Engineer: The surface our minibinder covers is a patchwork of loops, strands and helices on isopentenyl-diphosphate delta-isomerase from Bacteroidota.

The target is: MSEVKEFVVLVDDQDNVLGTMEKMEAHKKGCLHRAISVLLFDPDHRILLQKRASTKYHWPNIWSNAVCSHPRENETYEAAARRRLPEELGIAADLDWKFSFIYQATDVVSALHEHELDHVFFGLIEDAPLNVNPAEVGEVKWIEKEVLEKAIADNPDHYSFWFKIILQEVKQRKLWPS

The starting binder is: SKSAIEELEEKLEILKKRYANAPLSPEDRRKLDEFYKEAKEVLEKLKKTGLSDEEVVEAFMEFARKYIDDLYRIMGMA

The predicted pose of the binder on its target:
């Protein structure tokens, strides 16, 4: 079956652009590439989770943060985050860059590999109802930090491995809103 | 605490449930089913080897790489 090709931006560890590569090829070759992650919080400091629809082709039924995506060629990290937020959740929010980091991880069951220079943004959602596409998102919820930490500890494989990595960074940096 | 074999068996069952209703092409469904079947067989063989947990994980990942093109196509990446 033919798929629509998606490209990622390859970089060195100093974020110098080396070119672009088809997304699956970049992952299979372990190439470092640009990524963004958006974490959304409410005024009570709960985080928004999305559960991917059970009918999704890729990673169905898994809980994750609000947005994970890849900047396009010639697209800034902030522009990618602002573009993807309405595309996935039907809302806009003011986004604050918080940190970037490089990570590399392999899922032990599938052997799928991720090697990203990830730029993490936070947003505050005070009162806007979400307008998610139910073919893309099966469920959303707001969850308190300690409840989320226990939920992940109890069922770690229900949460995406990249979300768990991002959460550890947030914890180490003490960035959860208070 | 769980052995690597037990953990891999649990992860495999979770993965199988996750994709039970995914709208995969017939070819991708066949390949994923083949992966599940062979993965179970590999884990049964590894139970009999006396390998350390680290060696079990390494051996299982070597098997999974046989399917890596199919797994990337089916599962994608975020």
């Amino acid at each position: 079956m033919s798929e629509v090709k998606e490209f990622v931006v390859l970089v060195d560890d100093q974020d110098n652009v080396l070119g672009t590569m088809e997304k699956m090829e970049a992952h299979k070759k372990g190439c470092l590439h640009r990524a963004i992650s958006v974490l959304l919080f409410d005024p009570d400091h709960r985080i928004l989770l999305q559960k991917r629809a059970s009918t999704k082709y890729h990673w169905p039924n898994i809980w994750s943060n609000a947005v994970c995506s890849h900047p396009r060629e010639n697209e800034t990290y902030e522009a990618a985050a602002r573009r993807r937020l309405p595309e996935e959740l039907g809302i806009a929010a003011d986004l604050d860059w918080k940190f970037s980091f490089i990570y590399q991880a392999t899922d032990v069951v599938s052997a799928l590999h991720e090697h990203e220079l990830d730029h993490v943004f936070f947003g505050l959602i005070e009162d806007a109802p979400l307008n998610v596409n139910p073919a893309e998102v099966g469920e959303v919820k707001w969850i308190e930090k300690e409840v989320l930490e226990k939920a992940i500890a109890d069922n770690p494989d229900h949460y995406s491995f990249w979300f768990k990595i991002i959460l550890q960074e947030v914890k180490q940096r003490k960035l959860w809103p208070s | 605490s769980k052995s690597a074999i037990e953990e891999l068996e649990e992860k495999l069952e979770i993965l199988k449930k996750r994709y039970a209703n995914a709208p995969l092409s017939p070819e991708d469904r066949r390949k994923l089913d083949e992966f599940y079947k062979e993965a179970k067989e590999v884990l049964e063989k590894l139970k009999k080897t006396g390998l350390s947990d680290e060696e079990v994980v390494e051996a299982f990942m070597e098997f999974a790489r046989k399917y890596i093109d199919d797994l990337y196509r089916i599962m994608g990446m975020a």

Analyst: Its first and third helices lie against the target's Val108 and Val109, while its tail reaches Trp162. All structures and outcomes here come from computation, not measurement. Each step is compared with the parent, the best design so far.

Engineer: Does alanine 78 to arginine, at the binder's tip, improve recognition of the target?

Analyst: Yes, predicted recognition improves, and this becomes the parent. Alanine only rests on the target's Trp162. Arginine keeps that contact, forms salt bridges with Glu116 and Asp118, and hydrogen-bonds to Ser37, Tyr103 and the Ile36 backbone. Its long, positive side chain appears to suit this acidic pocket.

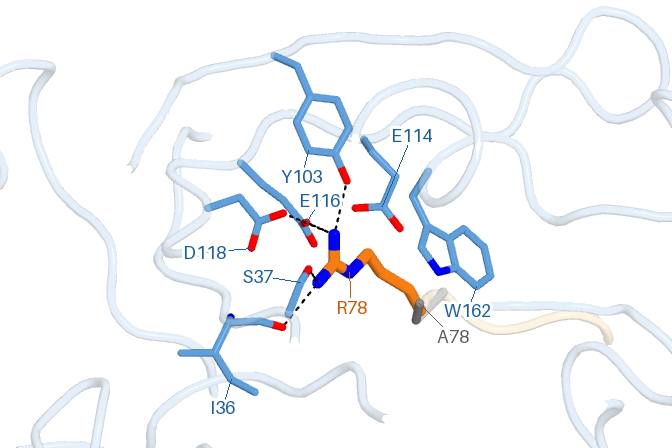
Alanine 78 to arginine, with the old side chain gray, the new one orange, and target residues including Glu116, Asp118 and Trp162 blue. These views use one predicted model apiece and draw its polar contacts as dashes; some don't hold up in repeat predictions, and the text doesn't count them.

Engineer: Is the alanine 64 to leucine variant, in the third helix, the better binder?

Analyst: No, it is predicted to be worse, with no reliable pose. Alanine just grazes the target's Val109, Ser110 and Ala111, so there may be too little room for leucine.

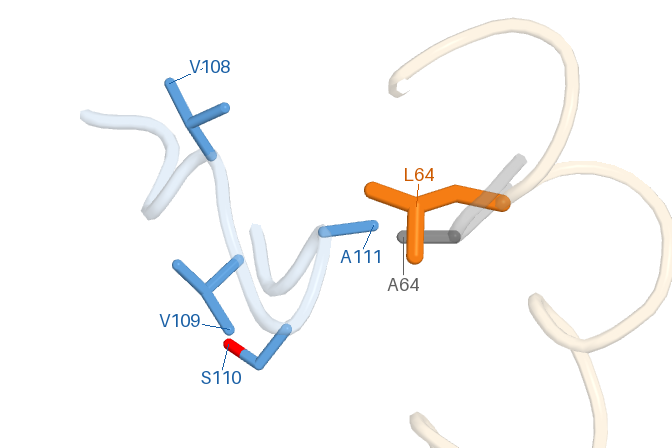
Alanine 64 to leucine beside the target's Val109, Ser110 and Ala111.

Engineer: Does alanine 22 to methionine, in the loop after the first helix, make the binder stickier?

Analyst: No, it is predicted to be far less sticky. Alanine brushes the target's Ser54, Lys56 and Pro60. The variant has no trustworthy placement, perhaps because methionine is too long for that space.

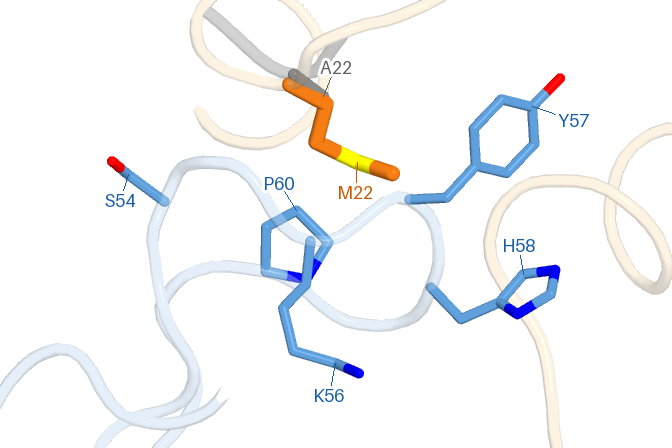
Alanine 22 to methionine, laid onto the parent's pose near the target's Ser54, Lys56 and Pro60.

Engineer: With methionine 61 to isoleucine, in the third helix, would binding suffer?

Analyst: No, it is expected to hold steady, and the parent stays. Both side chains sit against the target's Val108, which seems to accept either hydrophobic shape.

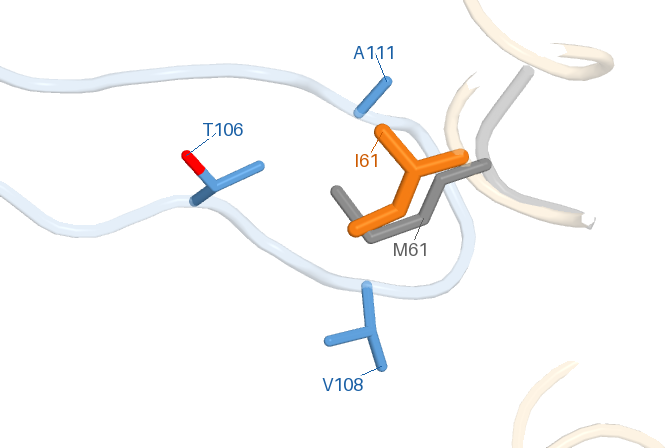
Methionine 61 to isoleucine beside the target's Thr106, Val108 and Ala111.

Engineer: Does arginine 78 to tyrosine improve recognition?

Analyst: No, predicted recognition is about the same, so arginine stays. Tyrosine gives up the salt bridges but hydrogen-bonds to the target's Glu116 and lies against Cys68, Ser69, His70 and Trp162. A large side chain with a polar end can apparently substitute for the charge.

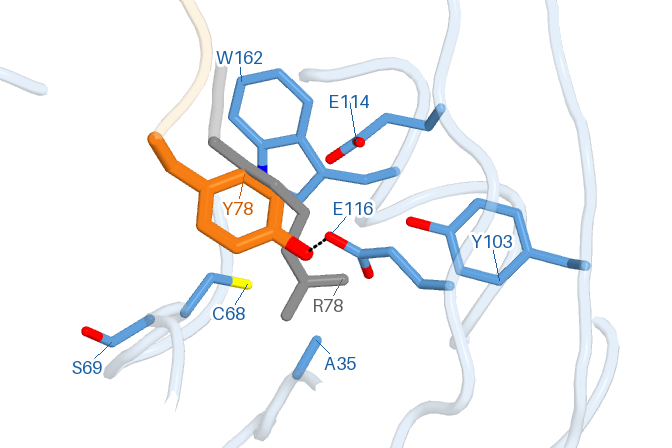
Arginine 78 to tyrosine among the target's Cys68, Ser69, Glu116 and Trp162.

Engineer: Is lysine 11 to glutamate, in the first helix, an improvement?

Analyst: No, it is predicted to be comparable and is not kept. Glutamate still touches the target's Val109, but loses the salt bridge to Asp157 and sits near the similarly charged Asp107. That bridge therefore looks dispensable, though new packing by the binder's Phe35 and Val57 may compensate.

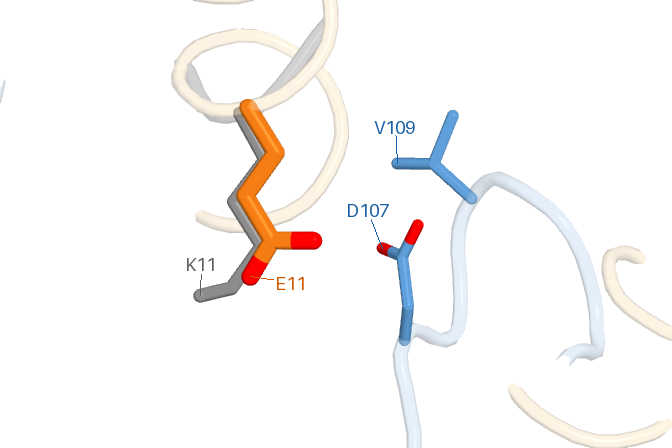
Lysine 11 to glutamate near the target's Asp107 and Val109, with the old binder laid onto the new pose.

Engineer: Do leucine 15 to phenylalanine and phenylalanine 35 to methionine, in the first and second helices, make it stickier?

Analyst: No, the pair is predicted to be less sticky. Both original residues skim the target's Val109; Phe15 still does, while Met35 has no consistent contact. The binder shifts, and its Lys11 trades the target's Asp157 for Asp107. Neither mutation can be blamed individually.

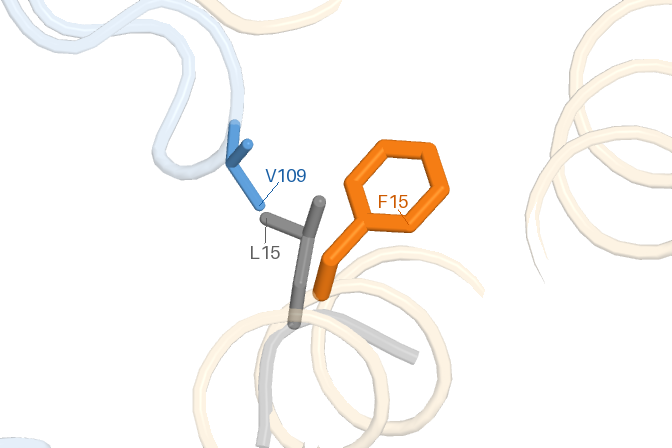
Leucine 15 to phenylalanine near the target's Val109, with the old binder laid onto the new pose.

Engineer: Would binding suffer from leucine 15 to phenylalanine with three third-helix mutations: phenylalanine 60 to leucine, arginine 65 to tyrosine and aspartate 69 to leucine?

Analyst: Yes, predicted binding suffers, and the pose becomes uncertain. In the parent, Phe60 rests on the target's Val109, Arg65 grazes Ala111 and Asp69 pairs with Lys28. Leucine cannot form that salt bridge, but any of the four mutations could be responsible.

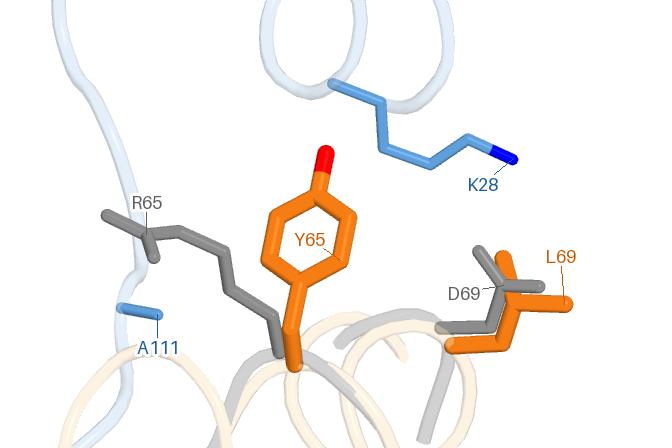
Aspartate 69 to leucine and arginine 65 to tyrosine near the target's Lys28 and Ala111.

Engineer: Does alanine 22 to valine improve recognition?

Analyst: Yes, predicted recognition improves, making this the parent. Valine turns a glancing contact with the target's Pro60 into real packing, and the binder's Tyr19 and Ser25 gain hydrogen bonds to the target's Tyr57. A compact branch seems to fit where methionine's longer chain does not.

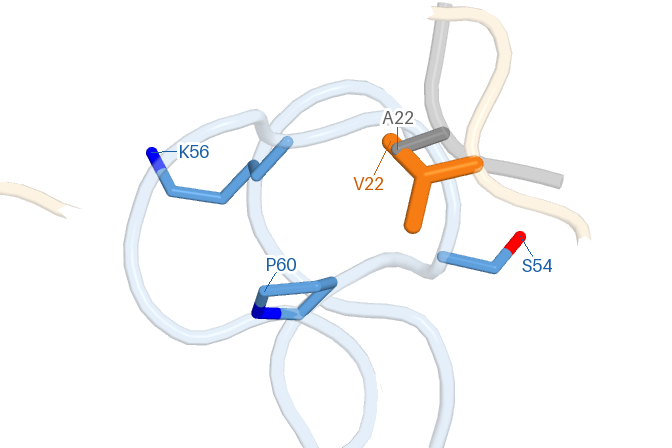
Alanine 22 to valine beside the target's Ser54, Lys56 and Pro60.

Engineer: Is the arginine 78 to leucine variant the better binder?

Analyst: No, it is predicted to be worse. Leucine retains packing on the target's Cys68 and Trp162, but its side chain offers no salt bridges or hydrogen bonds. Arginine and tyrosine both bond to Glu116, suggesting that hydrophobic bulk alone is insufficient.

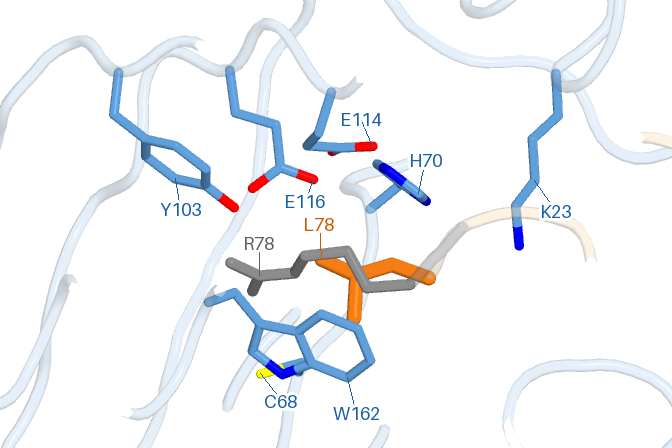
Arginine 78 to leucine among the target's Cys68, Glu116 and Trp162.

Engineer: Does tyrosine 72 to phenylalanine, in the third helix, make it stickier?

Analyst: Yes, it is modelled as stickier and is carried forward. Removing the hydroxyl costs hydrogen bonds to the backbone of the target's His27 and His113. The ring keeps Met24, His27 and Leu112 and swaps Lys28 for Lys23, while the residue's backbone bonds to His58. Packing plausibly matters more here than the hydroxyl.

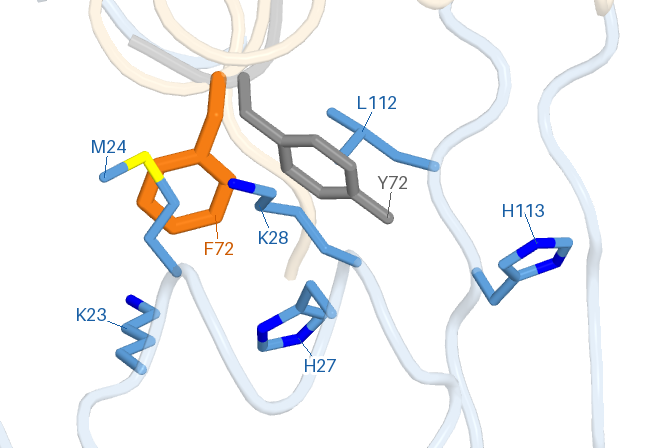
Tyrosine 72 to phenylalanine among the target's Lys23, Met24, His27 and Leu112.

Engineer: With methionine 77 to histidine and arginine 78 to tyrosine in the tail, would binding suffer?

Analyst: Yes, the predicted loss is large. Histidine keeps the target's Glu114 and Phe161 and adds Trp162, but loses methionine's contacts with His27, Asp107, Leu112 and His113. Tyrosine again forfeits the salt bridges. Since it is tolerated alone in an earlier parent, suspicion falls on the stiffer, more polar histidine, or on the combination.

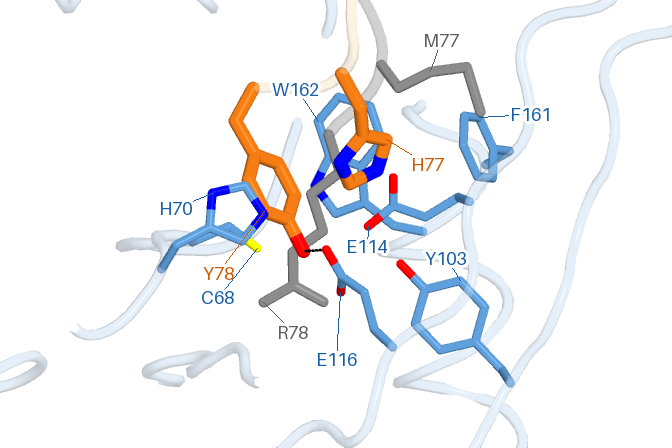
Methionine 77 to histidine and arginine 78 to tyrosine near the target's Glu114, Glu116, Phe161 and Trp162.

Engineer: Do tyrosine 36 to leucine, in the second helix, and methionine 75 to isoleucine, in the third, improve recognition?

Analyst: Yes, predicted recognition improves, and both join the parent. Position 36 has no lasting target contact either way, and position 75 only brushes the target around Tyr57, His58 and Trp59 before and after. The contacts do not explain the gain.

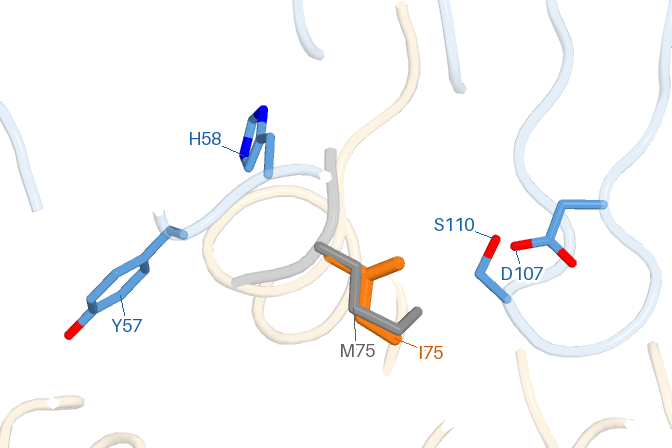
Methionine 75 to isoleucine near the target's Tyr57, His58, Asp107 and Ser110.

Engineer: Is the phenylalanine 35 to histidine variant the better binder?

Analyst: No, it is predicted to be far worse. Phenylalanine now sits firmly on the target's Val109, whereas histidine hardly reaches it, and the binder's Lys11 loses the target's Val108. A polar ring is probably a poorer partner for valine in this parent.

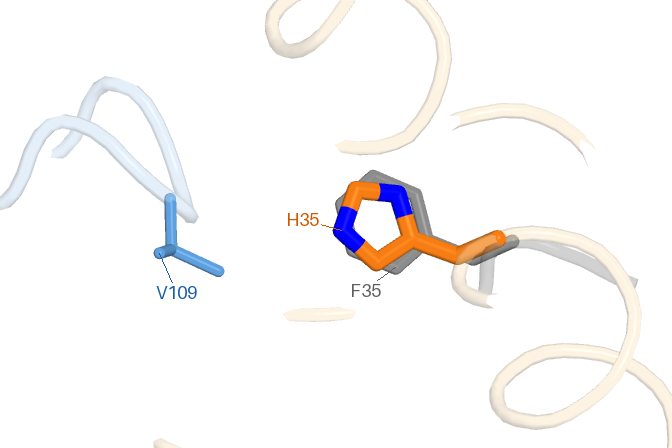
Phenylalanine 35 to histidine beside the target's Val109.

Engineer: Does phenylalanine 35 to histidine make it stickier when joined by lysine 11 to glutamine, lysine 40 to glutamate and isoleucine 68 to valine?

Analyst: Yes, the combination is predicted to be stickier and becomes the parent. Gln11 and His35 only skim the target's Val109, but the binder's Leu12 gains packing there, and its Phe60 gains Val108. Position 40, in the second helix, stays off the interface. Val68, in the third, keeps the target's Lys28 and Leu112 but loses Ala111. The contacts leave unclear why histidine is now tolerated, and no single mutation earns the credit.

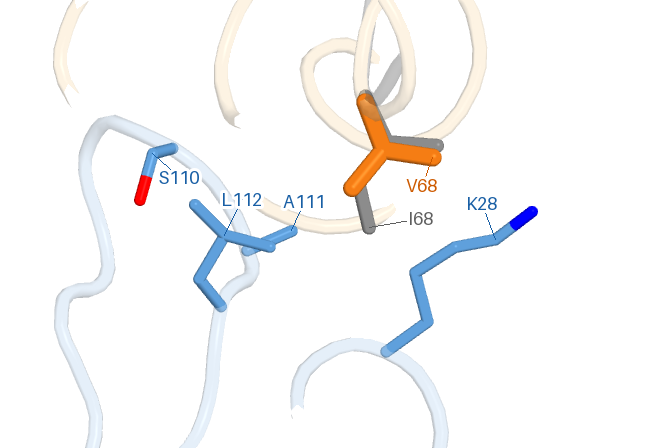
Isoleucine 68 to valine near the target's Lys28, Ala111 and Leu112.

Engineer: Which design is best overall?

Analyst: That last one, predicted to bind far better than the start, with a confidently modelled interface: SKSAIEELEEQLEILKKRYANVPLSPEDRRKLDEHLKEAEEVLEKLKKTGLSDEEVVEAFMEFARKYVDDLFRIIGMR

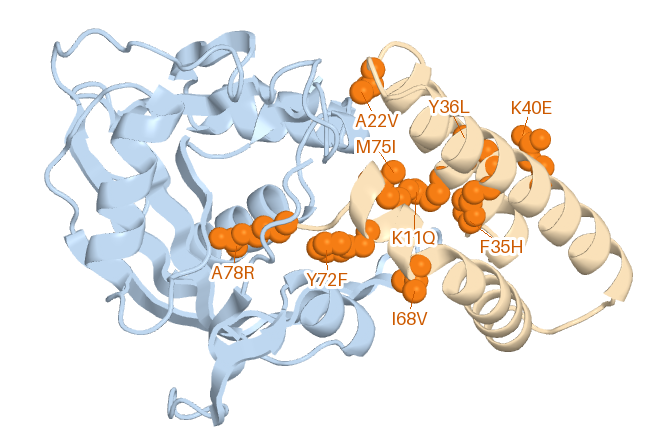
The final complex, with the target pale blue, the binder pale orange and the changed side chains as orange spheres.

Engineer: What does this target want from a binder?

Analyst: The predictions favor a long, polar-tipped side chain at binder position 78, arginine or tyrosine, reaching the target's Glu116. They favor flexible Met77 beside it, phenylalanine at 72 against the target's Met24, His27 and Leu112, and compact valine at 22 against Pro60. Hydrophobic binder residues such as Leu12, Phe60 and Met61 cover the target's Val108 and Val109, while binder position 11 needs no positive charge.

They disfavor methionine at 22, leucine at 64 or 78, and His77 paired with Tyr78. Both designs introducing Phe15 also fare worse, though it never appears alone. Histidine at 35 is disfavored by itself and accepted only alongside its companion mutations.